Student: The target is a eukaryotic SUI1 domain-containing protein: MLLRFICLCALIDAFADAKDDSSIGGGKVHVRVQQRNGRKCLTTVQGLADDLDVKRILKAFKKNFSCNGAIVKDDELGEIIQLSGDQRTNIREFLLDQEICMDAQVVLHGF

The starting binder is a nanobody, numbered sequentially along its chain: QVQLVESGGGLVQPGRSLRLSCAASGYPYKILYMAWYRQAPGKQRELVASIIGKNITEYADSVKGRFTISRDNGKNTVYLQMNSLKPEDTAVYYCNVANNSYWGQGTQVTVSS

Modelled complex:
């Protein structure tokens, strides 16, 4: 059951979100959860505005969510924040509370 | 064109306060990263304070507890409240927005008896 839901959600979300990338501050922020080993997972944050210091945001996430994290550089997508655990709800609430994103900009993916 | 208008600098005695402001115009979106840097004669430009979003802030160790960065919600204006000023705070203070993309021309702050 879990494997079917993960595959369906990932396929639908990937197709729907591939065309919405924007670098001009009004684009979508994609928050994805990926299962690693059994119950462990990672959350990635992609598409934060280009004028942000992602290192400062990662620091704030780690402090506020009490989790580990790192920045991964991708040739096409730029800097991506990785966090341990399922941080989707925490990230959404944080970005909205800080007024970094509007509700419509945050897209949650996974499971 | 993006324009940065800095104000609030001047000559003050040690222990006094100044408030710097920087208004950004001509940028079509909300600016999420805003910062103050300073450069003293003969020294490298250094970060004083930065703000991301509403209140994700960072300060240089030398100004923690004395300086406060803030911004006007919904406007592209950043402020630096500088309390308990010391002679070593003497520098040209520069506004920076959009993570090193745009810089003001600077405003002089001089702390001297």
């Amino acid at each position: 059951m879990l494997l079917r839901f993960i595959c369906l959600c990932a396929l639908i979300d990937a197709f729907a979100d591939a065309k919405d990338d924007s670098s001009i501050g009004g684009g979508k922020v994609h928050v994805r959860v990926q299962q690693r080993n059994g119950r462990k997972c990672l959350t990635t944050v992609q598409g934060l505005a280009d004028d942000l210091d992602v290192k400062r945001i990662l620091k704030a996430f780690k402090k506020n969510f009490s989790c580990n994290g790192a920045i991964v550089k991708d040739d096409e997508l730029g800097e991506i924040i990785q966090l341990s655990g399922d941080q989707r709800t925490n990230i959404r609430e944080f970005l909205l509370d800080q007024e970094i994103c509007m509700d419509a900009q945050v897209v949650l993916h996974g499971f | 064109q993006v324009q940065l208008v800095e104000s609030g600098g001047g000559l003050v005695q040690p222990g006094r306060s100044l408030r710097l402001s920087c208004a950004a115009s001509g940028y079509p979106y909300k600016i999420l990263y805003m910062a103050w840097y300073r450069q003293a004669p003969g020294k490298q430009r250094e970060l004083v304070a930065s703000i991301i979003g509403k209140n994700i802030t960072e300060y240089a160790d030398s100004v923690k507890g004395r300086f406060t960065i803030s911004r006007d919600n919904g406007k592209n204006t950043v402020y630096l409240q500088m309390n308990s000023l010391k002679p070593e705070d003497t520098a040209v203070y520069y506004c920076n927005v959009a993570n090193n993309s745009y810089w003001g021309q600077g405003t002089q702050v001089t702390v001297s008896s």

Tutor: All structures and binding outcomes here are computed predictions rather than measurements.

Student: What happens with the binder mutation Leu32 to Arg, in CDR1?

Tutor: It is predicted to improve binding greatly, and this candidate becomes the parent. Leucine rests against the target's Leu52 and Ile100. Arginine keeps that packing, adding a salt bridge to target Asp51 and a hydrogen bond to the Ile100 backbone. Its long stem probably stands in for leucine while its charged tip reaches polar partners.

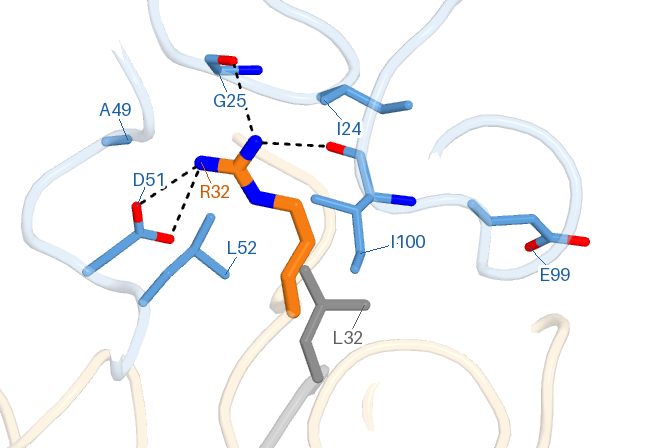
Binder Leu32 to Arg near target Asp51, Leu52 and Ile100, with the old side chain gray, the new one orange and target residues blue. Dashes in these pictures mark polar contacts in a single prediction; only those that persist from model to model count as bonds in the text.

Student: And Arg32 to Asn?

Tutor: That is computed to be strongly unfavorable, so arginine stays. Asparagine hydrogen bonds to target Asp51 and still touches Leu52, but loses the salt bridge and its hold on Ile100. It seems too short to span the site, and it carries no charge.

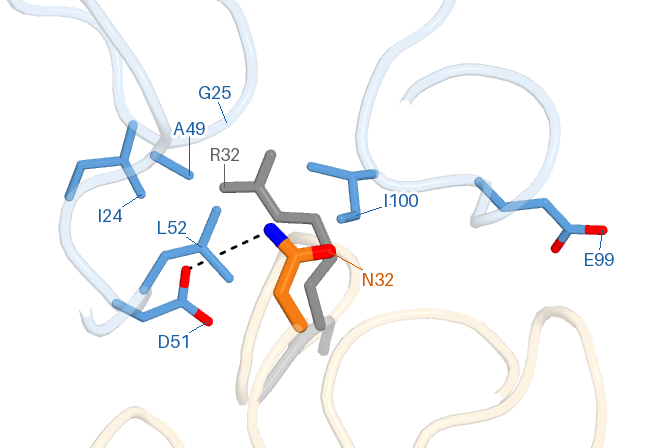
Binder Arg32 to Asn near target Asp51, Leu52 and Ile100.

Student: What about Arg32 to Lys with Asn55 to Gly in CDR2?

Tutor: The pair ranks far lower. No reliable bound arrangement emerges, so there are no new contacts to read. Lysine lacks arginine's broad hydrogen-bonding tip, and glycine removes a side chain that bonds to target Gln98. Either could be responsible.

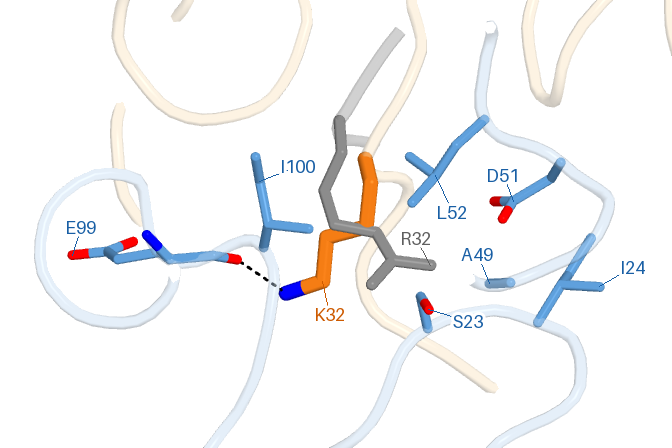
Binder Arg32 to Lys near target Asp51, Leu52 and Ile100.

Student: How does Tyr27 to His in CDR1 fare?

Tutor: It is predicted to impair binding. Tyrosine only grazes target Asp51, and histidine makes no consistent contact. So small a difference doesn't explain the result.

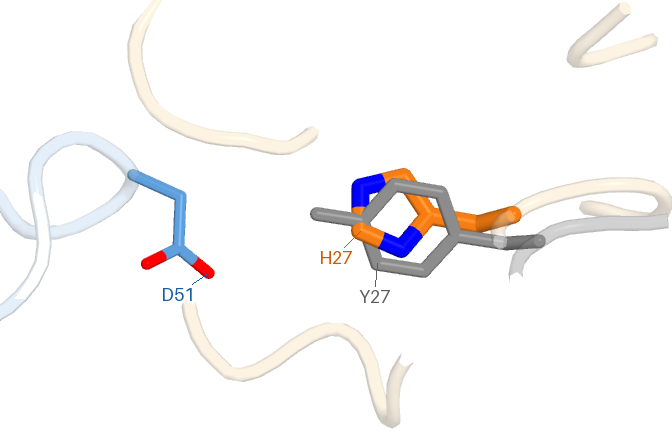
Binder Tyr27 to His near target Asp51.

Student: Suppose we combine Lys54 to Arg in CDR2 with Ser101 to His in CDR3?

Tutor: This is predicted to be highly beneficial, and both mutations enter the parent. Arginine preserves lysine's contacts, hydrogen bonding with target Asp97 and Gln98 and lying against Gln98 and Glu99. Histidine reaches target Asp50, whereas serine had no lasting partner, and binder Ala98 settles against target Asp51. The broader coverage of this acidic loop may help, but neither mutation can be credited alone.

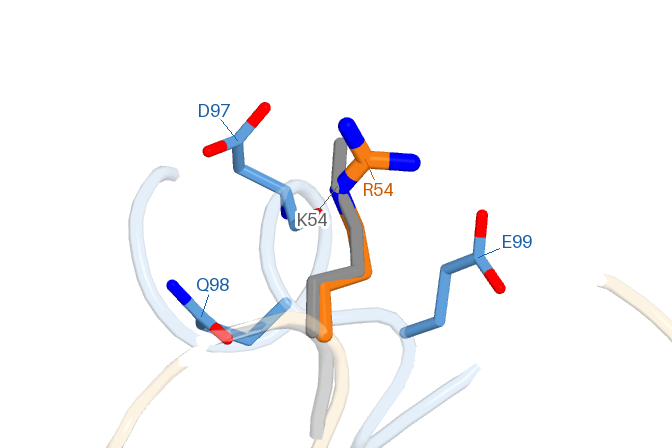
Binder Lys54 to Arg near target Asp97, Gln98 and Glu99.

Student: What of Arg32 to Lys together with Ile52 to Ser in CDR2?

Tutor: The candidate ranks far below the parent, and its placement on the target is uncertain. Binder Ile52 normally nestles among target Asp53, Arg56, Ile57 and Ile100. A small polar serine would probably leave a gap there, though the lysine may also contribute.

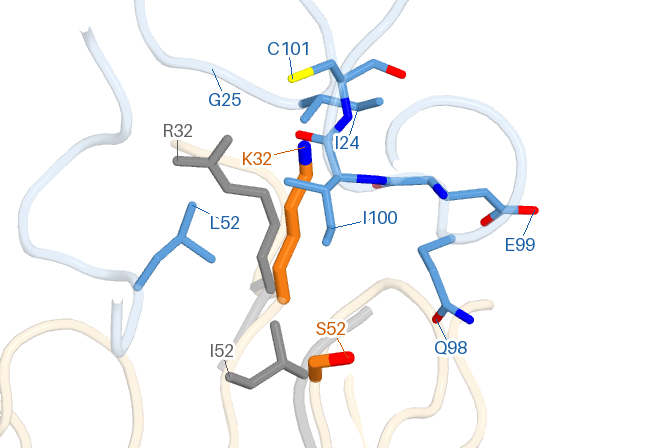
Binder Arg32 to Lys and Ile52 to Ser, overlaid on the parent's pose near target Leu52, Gln98 and Ile100.

Student: What does Gly53 to Arg do in CDR2?

Tutor: It is computed to be unfavorable. Glycine just brushes target Gln98 and Ile100. Arginine lies against Glu99 and Ile100, forming a salt bridge and a hydrogen bond with Glu99. However, binder Lys30 loses its own bridge to that glutamate, and binder Ile52 leaves target Asp53 and Arg56. The added side chain seems to displace useful neighbors.

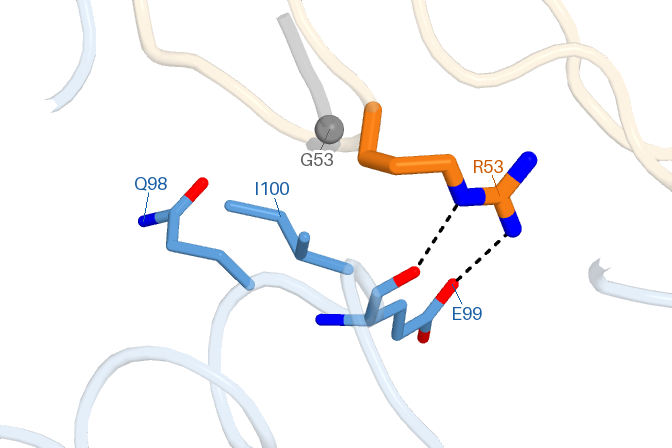
Binder Gly53 to Arg near target Gln98, Glu99 and Ile100.

Student: And Tyr27 to Arg paired with Arg32 to Val?

Tutor: They are predicted to impair binding severely, with no dependable model of the complex. Short, nonpolar valine cannot reproduce Arg32's bonds to target Asp51 and the Ile100 backbone. That is a plausible cause, but replacing Tyr27 may cost something too.

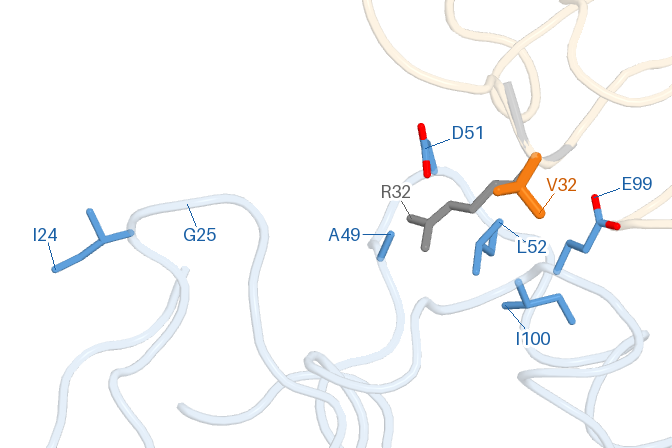
Binder Arg32 to Val near target Asp51, Leu52 and Ile100.

Student: How about Tyr29 to Gly in CDR1 and Glu58 to Asp in CDR2?

Tutor: Together they are predicted to be neutral, and the parent is kept. Glycine gives up tyrosine's packing on target Ile24 and Gly25. Aspartate retains glutamate's salt bridge to target Lys59 and adds another to Arg56. A loss and a gain may cancel, or both may matter little.

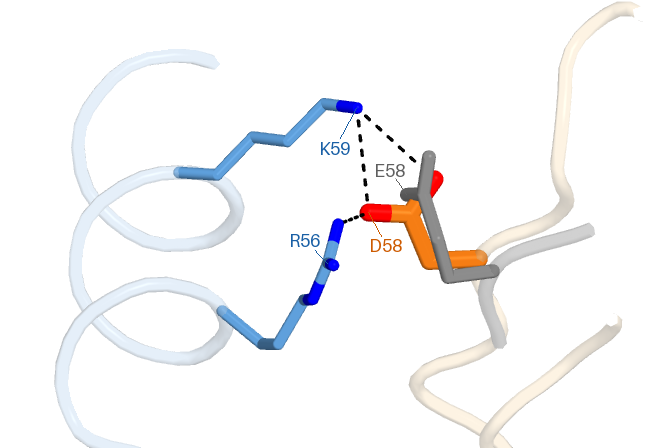
Binder Glu58 to Asp near target Arg56 and Lys59.

Student: What comes of Asn99 to Arg in CDR3?

Tutor: It ranks lower. Asparagine hydrogen bonds to the backbone of target Asp50 and Leu52 and packs along Asp51, Leu52 and Asp53. Arginine makes a backbone hydrogen bond with Asp51, but loses asparagine's bonds and the Leu52 contact. Despite the surrounding aspartates it forms no salt bridge, which suggests that fit matters more here than charge.

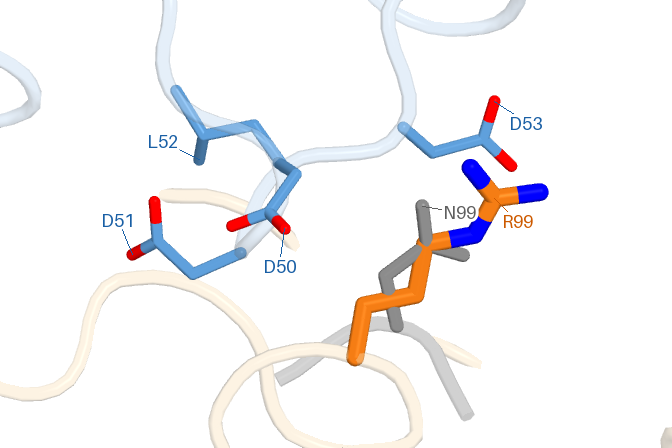
Binder Asn99 to Arg near target Asp50, Asp51, Leu52 and Asp53.

Student: Now take Tyr29 to Gln with Gly53 to Ser.

Tutor: That combination is predicted to be strongly deleterious. Glutamine trades tyrosine's packing on target Ile24 for a hydrogen bond to its backbone, and serine bonds to the backbone of target Gln98. Meanwhile binder Ile52 parts from target Ile57 and Ile100, and binder Arg54 loses a backbone bond with Gln98. Even serine may disturb CDR2, although its effect isn't isolated.

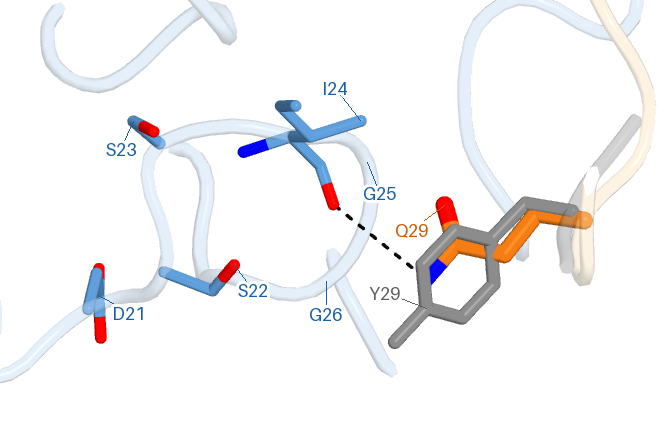
Binder Tyr29 to Gln near target Ser23, Ile24 and Gly25.

Student: What about Gly53 to Ile alone?

Tutor: It ranks much lower. Isoleucine gains packing on target Glu99 and Ile100, but binder Lys30 loses its bridge to Glu99, binder Arg32 its packing on Ile100, and binder Ile52 its contact with Asp53. Charged, polar and nonpolar replacements all appear in poorer candidates, so this position probably needs glycine's small size or backbone freedom.

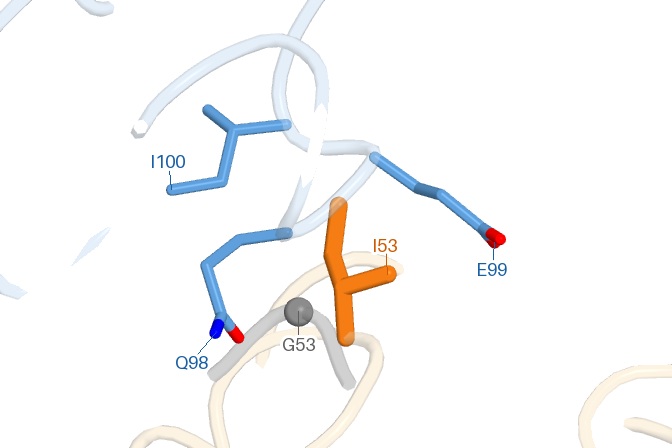
Binder Gly53 to Ile near target Gln98, Glu99 and Ile100.

Student: How do Ile56 to Leu in CDR2 and Asn99 to Tyr turn out?

Tutor: They are computed to be favorable, and this candidate is the new parent. Leucine keeps isoleucine's packing on the target's helical Ala60 and Phe94, exchanging Gln98 for Arg56. Tyrosine replaces asparagine's hydrogen bonds with a backbone bond to target Asp51. Arginine made that bond too, but tyrosine also keeps the contact with Leu52 between Asp51 and Asp53. A closer fit at either site could account for the gain.

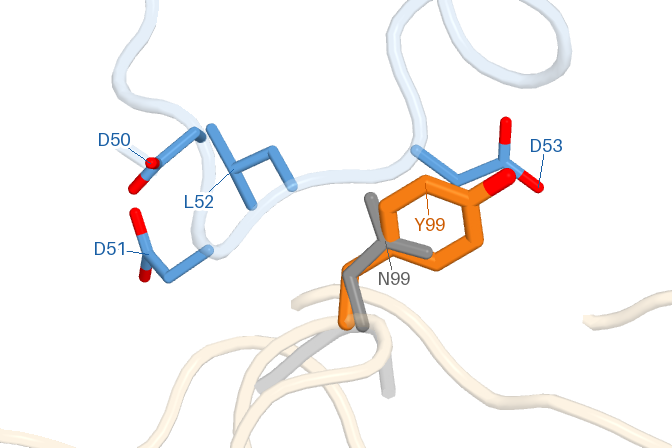
Binder Asn99 to Tyr near target Asp50, Asp51, Leu52 and Asp53.

Student: And Ile52 to Tyr with Glu58 to Arg?

Tutor: The computed effect is very unfavorable, and no convincing pose is found. Tyrosine may be too bulky for isoleucine's place against target Arg56 and Ile100. Arginine puts a positive charge where glutamate pairs with target Arg56 and Lys59, so repulsion is another likely cause.

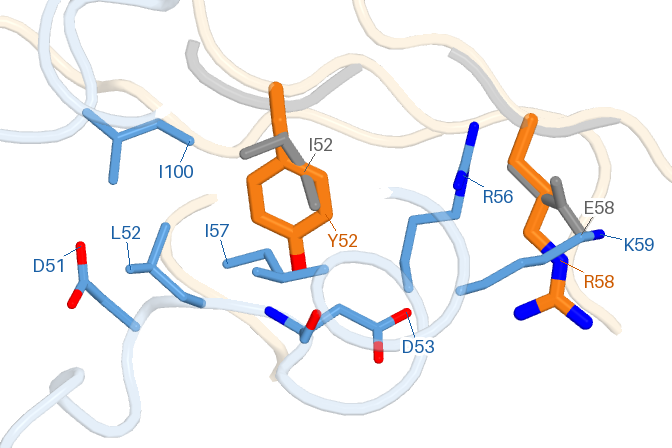
Binder Ile52 to Tyr and Glu58 to Arg, overlaid on the parent's pose near target Arg56, Lys59 and Ile100.

Student: What happens with Arg32 to Lys plus Tyr33 to Phe in CDR1?

Tutor: A large impairment of binding is predicted. Phenylalanine rests on target Asp53 as tyrosine does. Lysine keeps the packing on target Leu52 and Ile100 and the bond to the Ile100 backbone, but misses the salt bridge to Asp51, from which binder Ala98 also withdraws. Every candidate with Lys32 ranks far lower, suggesting that positive charge alone is insufficient, though lysine never appears as the sole mutation.

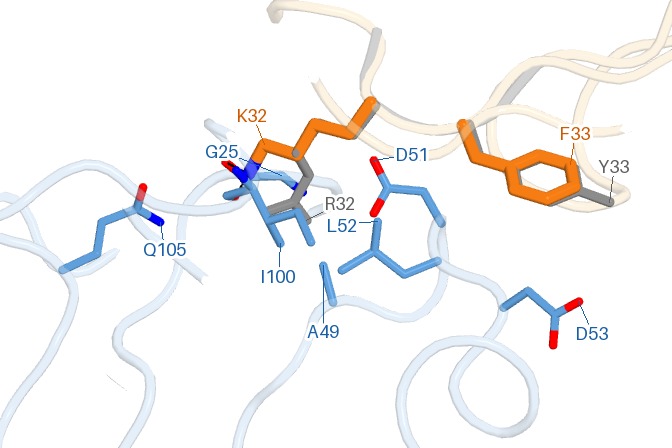
Binder Arg32 to Lys and Tyr33 to Phe near target Asp51, Leu52, Asp53 and Ile100.

Student: What about Lys30 to Asn with Tyr33 to His, both in CDR1?

Tutor: These are predicted to be deleterious. Lysine has a backbone bond with target Ser23, packing on Ile24 and a salt bridge to Glu99, none of which asparagine maintains. Histidine only skims target Asp51 and Asp53. Binder Glu58 also loses its bridge to target Lys59 and sits near the like-charged Asp53, so the disturbance seems to spread beyond CDR1.

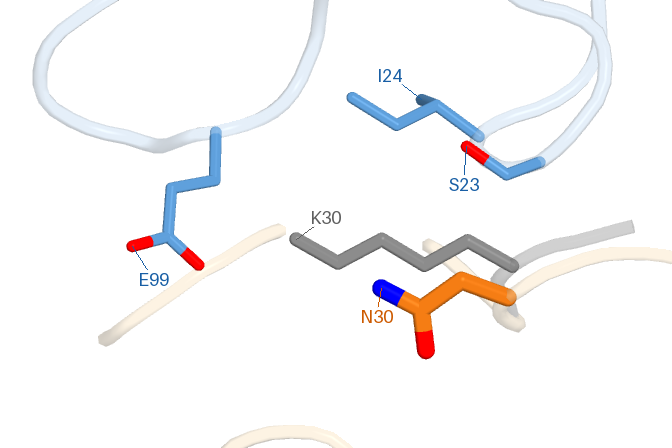
Binder Lys30 to Asn near target Ser23, Ile24 and Glu99.

Student: And Asn55 to Arg alongside Leu56 to Phe?

Tutor: This candidate ranks far lower. Arginine exchanges asparagine's side-chain bond to target Gln98 for a salt bridge to Asp97. Phenylalanine keeps leucine's packing partners and adds a backbone bond to Gln98, while binder Ile52 loses contact with target Arg56. The larger residues may strain the loop, but the contacts don't readily explain so large a drop.

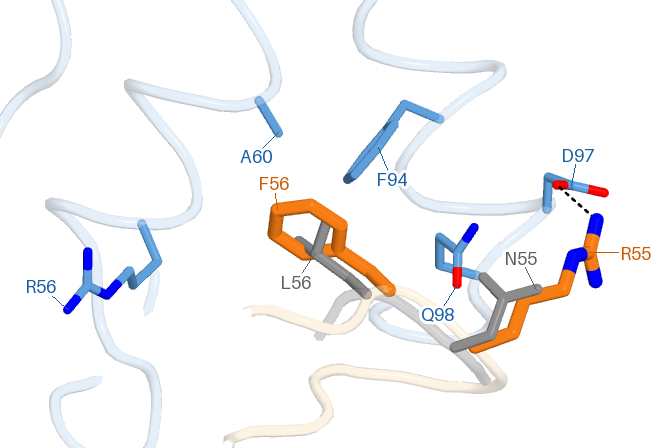
Binder Asn55 to Arg and Leu56 to Phe near target Ala60, Phe94, Asp97 and Gln98.

Student: How do Tyr29 to Phe and Leu56 to Lys compare with the parent?

Tutor: They are predicted to impair binding sharply, leaving the binder without a well-defined position. Phenylalanine retains the ring that lies on target Ile24 and Gly25. Lysine is the likelier cause, since it brings a charge to the nonpolar Ala60 and Phe94, close to the target's positive Arg56, but the pair doesn't establish that.

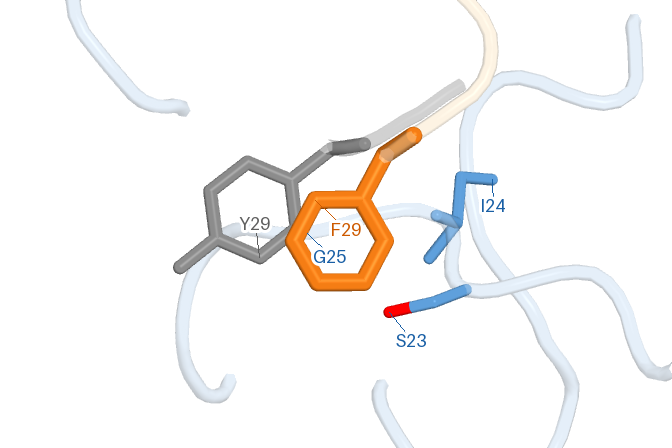
Binder Tyr29 to Phe, overlaid on the parent's pose near target Ser23, Ile24 and Gly25.

Student: Which design ranks highest overall?

Tutor: The one carrying Leu32 to Arg, Lys54 to Arg, Ile56 to Leu, Asn99 to Tyr and Ser101 to His. It is predicted to bind far better than the starting nanobody, with a confidently modelled interface.

Its sequence is: QVQLVESGGGLVQPGRSLRLSCAASGYPYKIRYMAWYRQAPGKQRELVASIIGRNLTEYADSVKGRFTISRDNGKNTVYLQMNSLKPEDTAVYYCNVAYNHYWGQGTQVTVSS

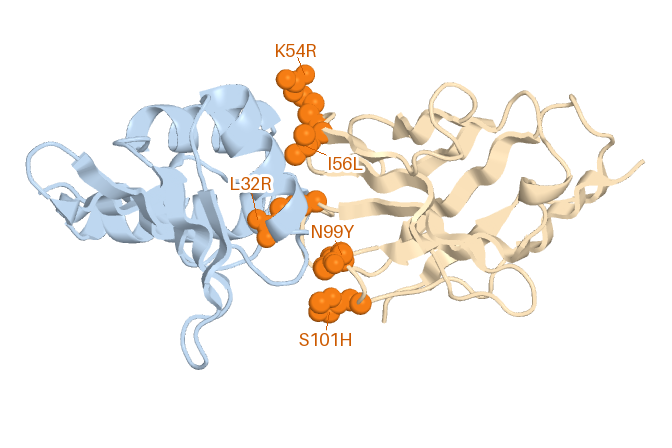
The whole final complex, with the target pale blue, the binder pale orange and side chains that differ from the start as orange spheres.

Student: So what does this target want from a binder?

Tutor: The predictions most clearly favor arginine at binder position 32, where it packs on target Leu52 and Ile100 while bonding to Asp51 and the Ile100 backbone. They also favor opposite charges at the flanks: binder Lys30 facing target Glu99, and an acidic residue at 58 facing target Arg56 and Lys59.

In CDR2, the preferred pattern is medium-sized aliphatic side chains at 52 and 56, the latter over target Ala60 and Phe94. Between them come glycine at 53, then Arg54 and Asn55 hydrogen bonding with target Gln98. Binder Tyr33, Tyr99 and His101 cover the target's acidic loop from Asp50 to Asp53. Much of this support comes from paired mutations, so individual contributions remain uncertain.

The predictions argue against shortening the side chain at 32 or substituting lysine, adding a side chain at 53, replacing Tyr27, and placing positive charge at 56, 58 or 99. Above all, they disfavor new contacts that come at the expense of those the neighboring residues already make.